# Reading an antibody interface, one edit at a time

Target, a putative Se/S carrier protein-like domain-containing protein from Gemmatimonadota: MTPVFTFQTTHHALWAEEVAAAHGVPVEVIPAPPAARARCSLALETLPEEVEPLAALLDTEGVPHALFTPVH

Starting antibody Fv, heavy chain (HC) and light chain (LC), each numbered sequentially: VH: QVQLVQSGAEVKKPGASVKVSCKASGYTSTSSGIHWVRQAPGQGLEWMGETIAKYDIITYNEKFKGKATMTRDTSTSTAYMELSSLRSEDTAVYYCTINTYKNLYLPYWGQGTLVTVSS VL: DIVMTQTPLSLSVTPGQPASISCRSSQSLLYNGKYNYLEWYLQKPGQSPKLLIYKASNRFSGVPDRFSGSGSGTDFTLKISRVEAEDVGVYYCFQDYTDLQTFGQGTKLEIK

Computed backbone of the complex, before any changes:
């Protein structure tokens, strides 16, 4: 299962979406999986090969985020 | 550079409502948050909530749910905050302020709008 | 909600002397071991608040270097190395780590 990006705030989720767009990383804003128990109801989904590059970009930019891997 | 210009002072009677406007000019994004902050006379700053035009997201401080209604009109770059069922303790200066999508801090503030509620 | 507690609530300082203001949060504001989501604002008499420090220790553009921020996690300090008359006002810490953002109560700085 491909990990999704979860956030503590809505603003962090939107910031992450903008970072992805600025670097040409395709993302989709989805409802956060309930199992992730994220504080923010928005999550970002991307292609499997983009997960690590996007996480690195977000870390560099200082965008708070977490990765949640859905089960099954 | 962003500038925020708020509507003028208001004097209201208890039970009325008031709608404060905040017009943004300069660079802004639909992902920028416009925040509202209250300051009662002689008191500190109190965060009321934030609107983000992208996806029409609104977050309220629980204290102001049911009292305040925050809206945003992107075609005019204007945010609104409406207070209903005014009481004397709603007398305060109300500020709007804005962050960018890249920064959460609040570098740009409106001049404040004094709302006076008196019988 | 994250509660922000400032001490002292008021200060009276002779010009040229240092001042120090403490802010404590009820939860850690530290992300990824690197970023503290805490700001300091100054509200001068009759003015809107102005940003001084962001992410605990970074001076905003145009802020004099006599202002410095430090701390991490739950304990933060704003220092003014040599207080000037123009520094009079109320200082607020602010957390933006969560969607429900909060100010401290404020610290009023006056000149003796």
């Amino acid at each position: 299962m491909t990990p999704v990006f979860t956030f503590q705030t809505t603003h962090h989720a939107l910031w992450a979406e903008e970072v992805a767009a600025a670097h040409g990383v395709p993302v989709e804003v989805i409802p956060a999986p309930p199992a992730a128990r994220a504080r923010c109801s928005l999550a970002l989904e991307t292609l499997p090969e983009e997960v690590e590059p996007l996480a690195a970009l977000l870390d560099t930019e200082g965008v708070p985020h977490a990765l949640f891997t859905p089960v099954h | 550079q962003v500038q925020l210009v708020q509507s003028g002072a208001e004097v209201k009677k208890p039970g009325a409502s008031v709608k404060v406007s905040c017009k943004a000019s300069g660079y802004t994004s639909t992902s920028s948050g416009i925040h509202w902050v209250r300051q009662a006379p002689g008191q500190g700053l109190e965060w009321m909530g934030e609107t983000i035009a992208k996806y029409d997201i609104i977050t309220y401080n629980e204290k102001f749910k049911g009292k305040a209604t925050m809206t945003r009109d992107t075609s005019t770059s204007t945010a609104y905050m409406e207070l209903s069922s005014l009481r004397s303790e709603d007398t305060a200066v109300y500020y709007c302020t804005i962050n960018t999508y890249k920064n959460l801090y609040l570098p740009y503030w409106g001049q404040g709008t004094l709302v006076t509620v008196s019988s | 909600d994250i509660v922000m507690t400032q001490t002292p609530l008021s200060l009276s300082v002779t010009p040229g002397q240092p001042a120090s203001i403490s802010c404590r949060s009820s939860q850690s504001l530290l992300y990824n071991g690197k970023y503290n989501y805490l700001e300091w604002y100054l509200q001068k008499p009759g003015q809107s608040p102005k940003l001084l420090i962001y992410k605990a220790s970074n001076r905003f553009s145009g802020v004099p270097d006599r202002f410095s921020g430090s701390g991490s996690g739950t304990d933060f300090t704003l220092k003014i190395s040599r207080v000037e008359a123009e520094d009079v006002g109320v200082y607020y810490c602010f957390q933006d780590y969560t969607d429900l953002q909060t100010f401290g109560q404020g610290t009023k700085l006056e000149i003796k």

All structures and binding effects here are computed, and however plausible they look, none has been measured.

## 1. HC E50P with LC K55L

What happens when the reference, the best design so far (here the starting one), takes proline at HC position 50 in CDR-H2 and leucine at LC position 55 in CDR-L2?

Prediction: the design ranks about level with the reference, which stays in place. HC E50 only brushes target H11, and LC K55 only brushes target W15; their replacements hold nothing steadily. With so little contact to lose, a small effect seems reasonable. Nearby, LC Y31 trades target V63 and a hydrogen bond to H65 for packing on Q8, while LC Y37 gains contact with H12.

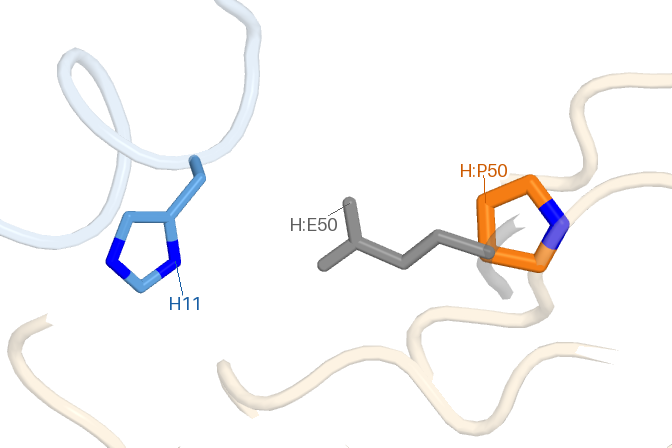
HC E50P beside target H11, with the old side chain gray, the new one orange and the target's residues blue. The close-ups each come from a single predicted structure, whose polar contacts are dashed; the discussion ignores those that don't recur across predictions.

## 2. HC I52K, HC Y55K and HC N99W

How does the reference respond to two lysines in CDR-H2, at HC 52 and 55, plus a tryptophan at HC 99 in CDR-H3?

Prediction: the modelled interaction gets much weaker, and the edits are dropped. In the reference, HC I52 packs on target H11 and L14, HC Y55 packs on L14 and V29 and hydrogen-bonds to E17, and HC N99 hydrogen-bonds to H11. The edited complex is not placed with confidence, so it has no new contacts to interpret. Probably the lysines, charged and flexible, are poor substitutes for side chains that pack on L14, but the three edits cannot be separated.

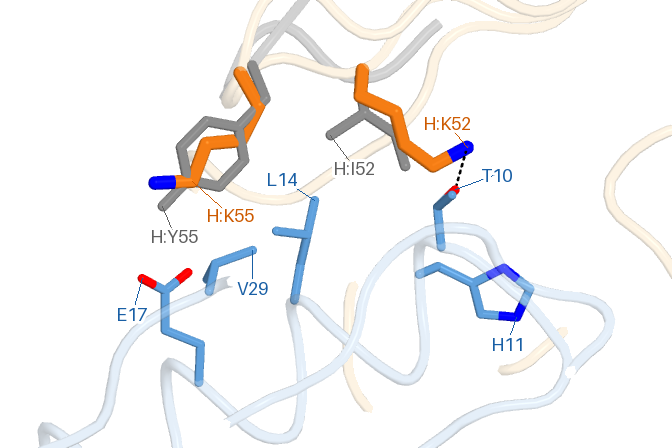
HC I52K and HC Y55K, with target T10, H11, L14, E17 and V29.

## 3. HC Y101F with LC Y35N

What do phenylalanine at HC 101 in CDR-H3 and asparagine at LC 35 in CDR-L1 do together?

Prediction: this design ranks higher and becomes the new reference. HC Y101 packs on target E18 alone; F101 packs on L14, W15 and E18. Phenylalanine lacks tyrosine's polar hydroxyl, which may suit the nonpolar L14 and W15. HC K102 also gains a salt bridge with E18. On the light chain, N35 gives up the packing of Y35 on G62, so the gain more likely comes from the heavy chain, though the pair is not tested apart.

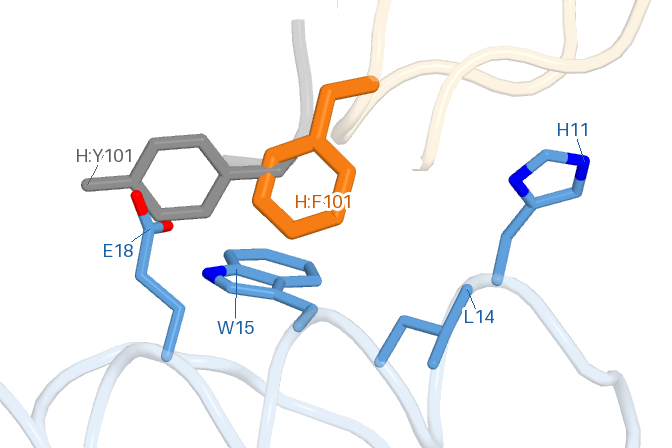
HC Y101F, with target H11, L14, W15 and E18.

## 4. HC G33H, HC I52Q and LC D96H

Can the new reference take histidine at HC 33 in CDR-H1, glutamine at HC 52 and histidine at LC 96 in CDR-L3?

Prediction: predicted affinity falls sharply, and the reference is kept. HC I52 now packs on target T10, H11 and L14, whereas HC G33 and LC D96 make only slight contact, with H11 and T9 respectively. Again the model offers no trustworthy placement of the edited complex. A polar glutamine in place of a nonpolar isoleucine is one likely cost; bulk at HC 33 is another possibility, and the design cannot tell them apart.

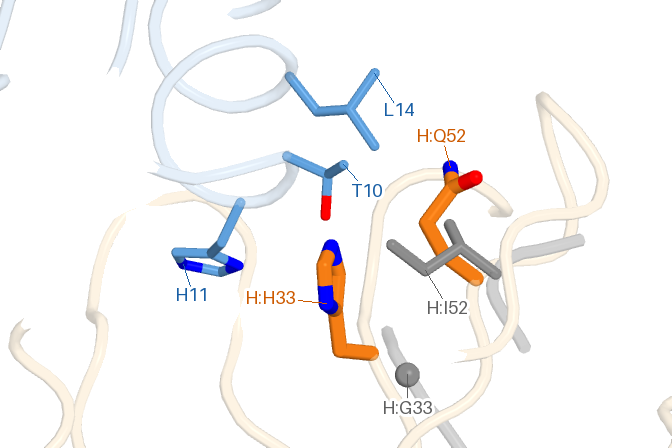
HC I52Q and HC G33H, with target T10, H11 and L14.

## 5. LC T98D

What does a single edit to aspartate at LC 98, in CDR-L3, change?

Prediction: the predicted effect is positive, and D98 is carried forward. LC T98 already packs on target R39; D98 keeps that packing and adds a salt bridge. Opposite charges offer a simple likely reason, and since this edit stands alone, the gain belongs to it. LC Y37 also picks up packing on Q8.

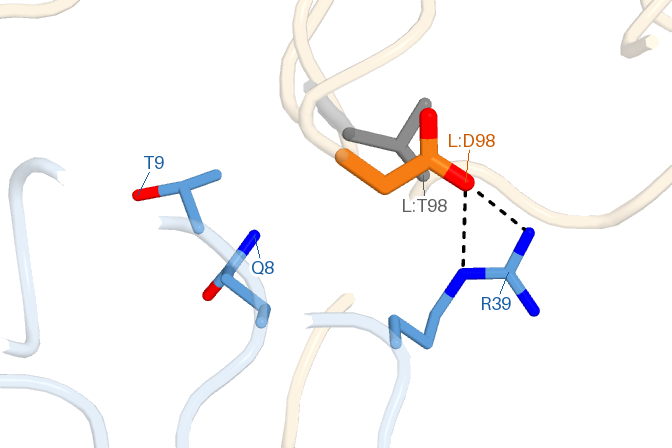
LC T98D, with target Q8, T9 and R39.

## 6. HC I52L with LC K34R

Does it matter if HC 52 becomes leucine, an isomer of isoleucine, while LC 34 in CDR-L1 goes from lysine to arginine?

Prediction: the design ranks lower than the reference, which remains. HC L52 still packs on target T10 and H11 but loses L14. HC F101 loses L14 too, and the salt bridge from HC K102 to E18 disappears. Poorer cover of the nonpolar L14 is a plausible reason. LC 34 has no steady target contact before or after, so its contacts say nothing about its share.

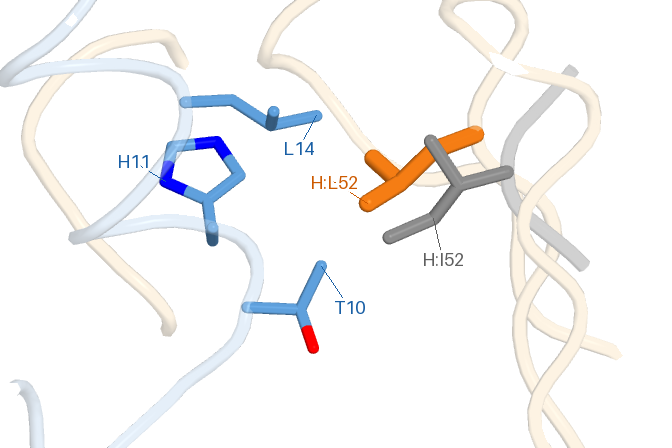
HC I52L, with target T10, H11 and L14.

## 7. HC I52L, HC F101L and LC Y31L

What if leucine goes in at HC 52, HC 101 and LC 31 (CDR-L1) all at once?

Prediction: the modelled interaction gets stronger, and all three leucines enter the reference. HC L52 again keeps target T10 and H11 without L14, but L101 packs on L14, along with H11 and W15, giving up E18. LC L31 holds Q8 and P64 just as Y31 does. The backbone of HC T100 gains a hydrogen bond to H11, and HC L104 reaches T9, while HC K102 loses its salt bridge with E18. Leucine at 101 may keep L14 covered where L52 does not; the credit still belongs to the set.

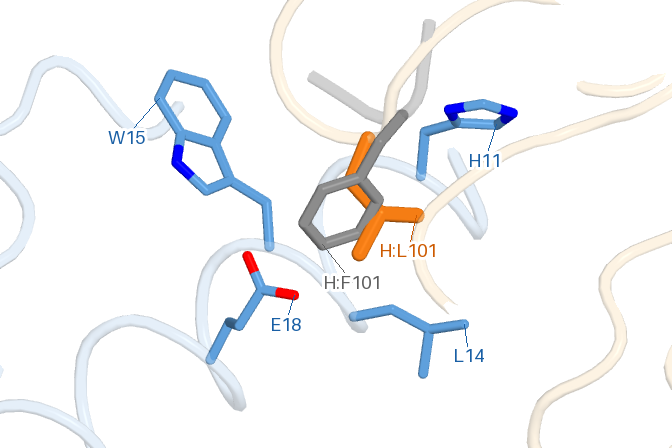
HC F101L, with target H11, L14, W15 and E18.

## 8. HC G33A

How much does one extra methyl group matter at HC 33?

Prediction: hardly at all; the design comes out level, and glycine stays. Both G33 and A33 make only slight contact with target H11. Elsewhere HC E50 loses packing on H11, HC L52 on T10 and HC Y55 on V29. Those losses would suggest a cost, so the contacts do not fully explain the even result.

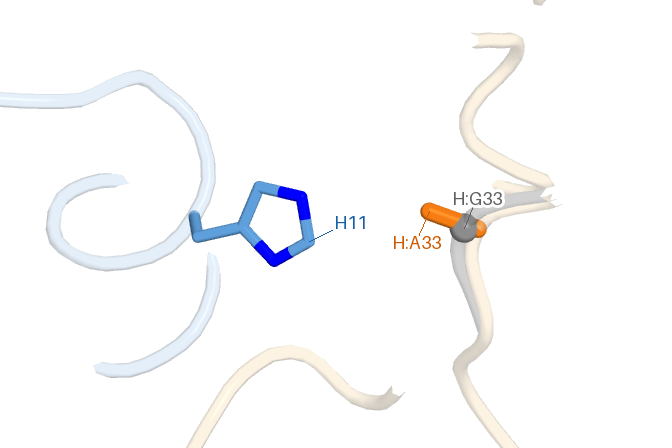
HC G33A beside target H11.

## 9. HC L104V

Does valine serve as well as leucine at HC 104, in CDR-H3?

Prediction: predicted affinity falls, and L104 is retained. Leucine packs on target T9 and H11; valine keeps only H11. Being smaller, it probably covers less of the target. A hydrogen bond from HC N99 to H11 appears as the one from the T100 backbone is lost.

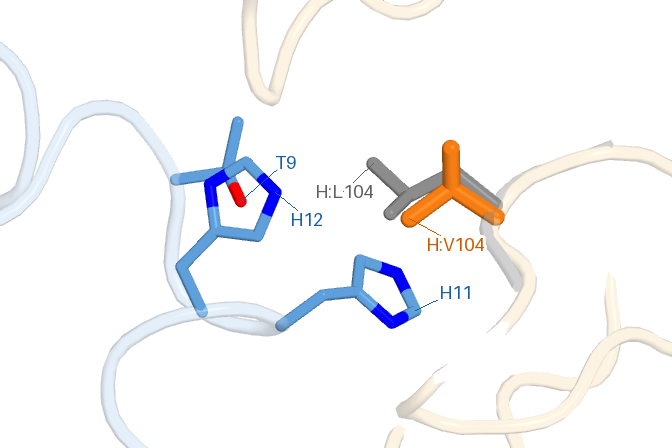
HC L104V, with target T9, H11 and H12.

## 10. HC G33A, HC Y55T and HC L101Y

What follows from alanine at HC 33, threonine at HC 55 and tyrosine at HC 101?

Prediction: the predicted effect is negative, so none of the edits is kept. HC Y55 packs on target L14, E17 and V29 and hydrogen-bonds to E17; T55 keeps only L14. HC Y101 packs on the same H11, L14 and W15 as L101. The smaller threonine is therefore a likely source of loss, since alanine at 33 makes little difference alone, but tyrosine at 101 is not cleared.

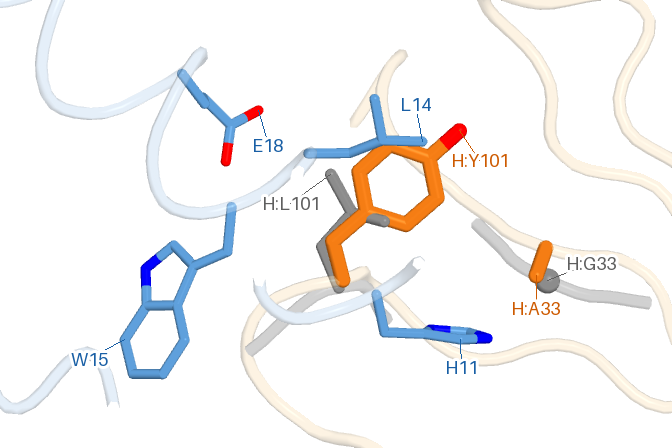
HC L101Y and HC G33A, with target H11, L14, W15 and E18.

## 11. HC S31N

Can asparagine stand in for serine at HC 31, in CDR-H1?

Prediction: yes, with no clear change in rank, though the reference keeps its serine. S31 hydrogen-bonds to target E18, while N31 only grazes it. The backbone of HC L101 gains a hydrogen bond to H11 as its packing there is lost. Gains and losses may roughly cancel.

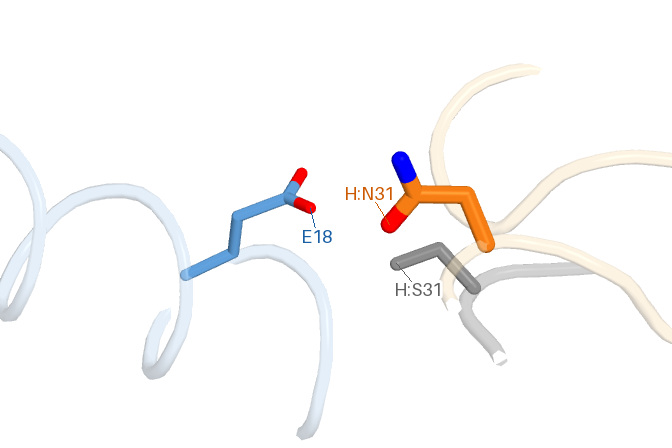
HC S31N beside target E18.

## 12. LC D99S

What does LC 99, in CDR-L3, lose or gain as serine?

Prediction: the modelled interaction gets weaker, and D99 stays. Aspartate packs on target T9 and T10 and hydrogen-bonds to T10, including its backbone. Serine merely sits near both, perhaps because it is shorter and uncharged. LC D98 also loses a hydrogen bond to Q8, and HC L104 shifts from T9 to H12.

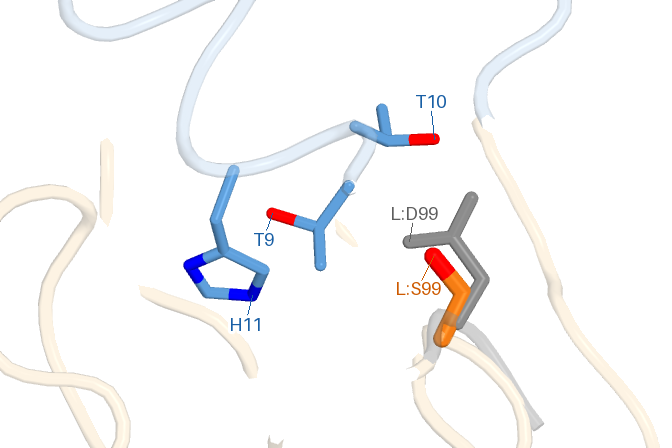
LC D99S, with target T9, T10 and H11.

## 13. HC K102Y, LC D98E and LC D99N

Are tyrosine at HC 102 and close relatives of aspartate at LC 98 and 99 acceptable together?

Prediction: the design ranks lower, leaving the reference unchanged. HC Y102 packs on target W15 as K102 does. LC E98 keeps the salt bridge with R39 but not the hydrogen bond to Q8; LC N99 keeps its hydrogen bonds to T10 but loses packing there. HC L101 also leaves H11 and L14 for E18. Less cover on nonpolar L14 may contribute, but no single edit can be blamed.

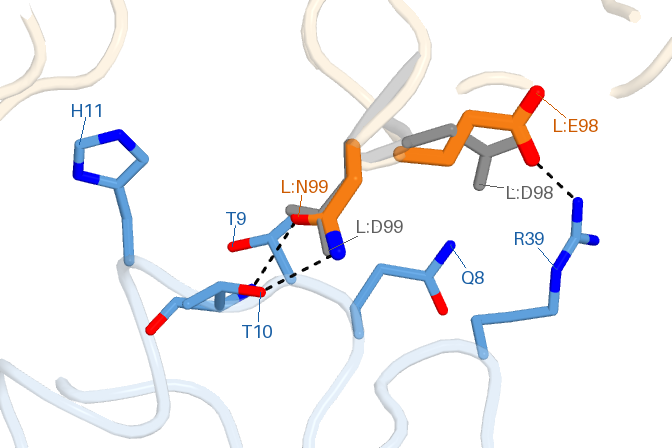
LC D99N and LC D98E, with target Q8, T9, T10, H11 and R39.

## 14. HC L101F with LC L31Y

How do aromatic rings at HC 101 and LC 31 fare now that HC 52 is leucine?

Prediction: predicted affinity drops by a large margin, and both leucines stay. HC F101 packs on target W15 and E18, losing H11 and L14. LC Y31 keeps Q8 and P64, but the hydrogen bond from LC Y37 to H12 goes, as does the one from the HC T100 backbone to H11. Lost cover on L14 is again a likely factor, with the two edits' shares unresolved.

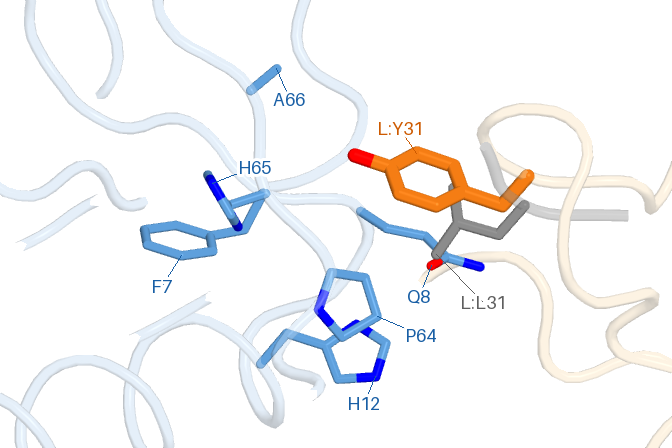
LC L31Y, with target F7, Q8, H12, P64, H65 and A66.

## 15. LC L31F

And phenylalanine at LC 31 by itself?

Prediction: the predicted effect is negative, and L31 remains. F31 packs on target Q8 and P64 as leucine does, and adds H65. Yet LC Y37 loses its hydrogen bond to H12, HC L104 swaps T9 for H12, and HC Y55 lets go of V29. The bulkier ring may gain locally while disturbing its surroundings.

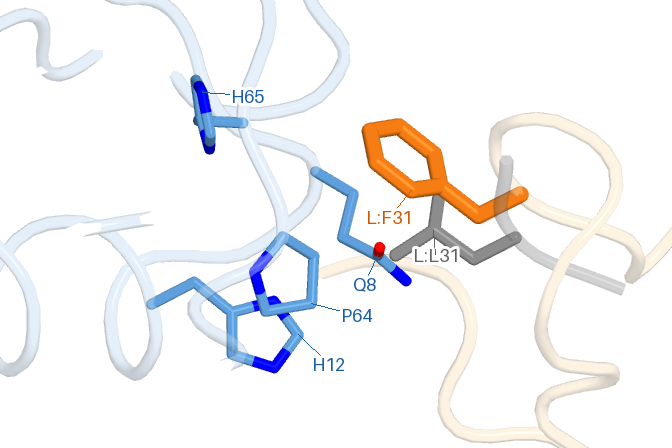
LC L31F, with target Q8, H12, P64 and H65.

## The final design

The best design overall is the one from the seventh round, which ranks far above the start. It carries HC I52L, HC Y101L, LC Y31L, LC Y35N and LC T98D: VH: QVQLVQSGAEVKKPGASVKVSCKASGYTSTSSGIHWVRQAPGQGLEWMGETLAKYDIITYNEKFKGKATMTRDTSTSTAYMELSSLRSEDTAVYYCTINTLKNLYLPYWGQGTLVTVSS VL: DIVMTQTPLSLSVTPGQPASISCRSSQSLLLNGKNNYLEWYLQKPGQSPKLLIYKASNRFSGVPDRFSGSGSGTDFTLKISRVEAEDVGVYYCFQDYDDLQTFGQGTKLEIK

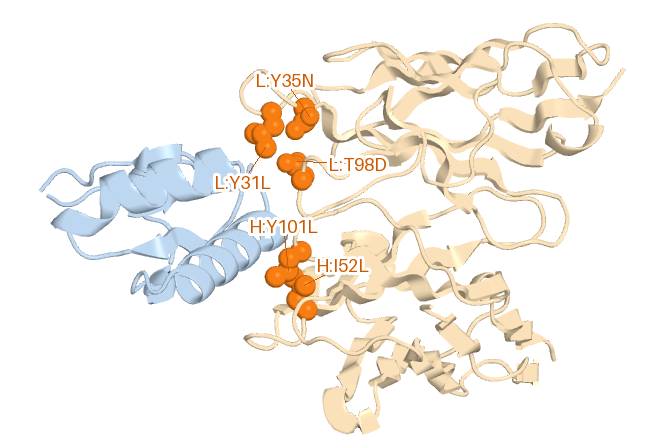
The whole final complex, target pale blue and binder pale orange, with side chains that differ from the start as orange spheres.

## What this target wants from a binder

The predictions favor nonpolar side chains against target H11, L14 and W15. Leucine at HC 101 does best alongside leucine at HC 52, though 101 is never edited alone. At HC 52, avoid lysine and glutamine, with the caution that both come in failing groups. Keep leucine at HC 104, where valine alone is worse, and tyrosine at HC 55, whose replacements fail only in company.

Charge pays where it meets a partner. Aspartate at LC 98 suits target R39, and aspartate at LC 99 suits T10; serine at 99 is worse alone, while glutamate at 98 and asparagine at 99 are tested only in a losing group. HC K54 pairs with target E17 but is never varied.

At LC 31, leucine is favored over phenylalanine. HC 31 and HC 33 tolerate small changes, so they are poor places to seek large gains. Above all, judge an edit by the whole interface: a new local contact can coincide with losses elsewhere.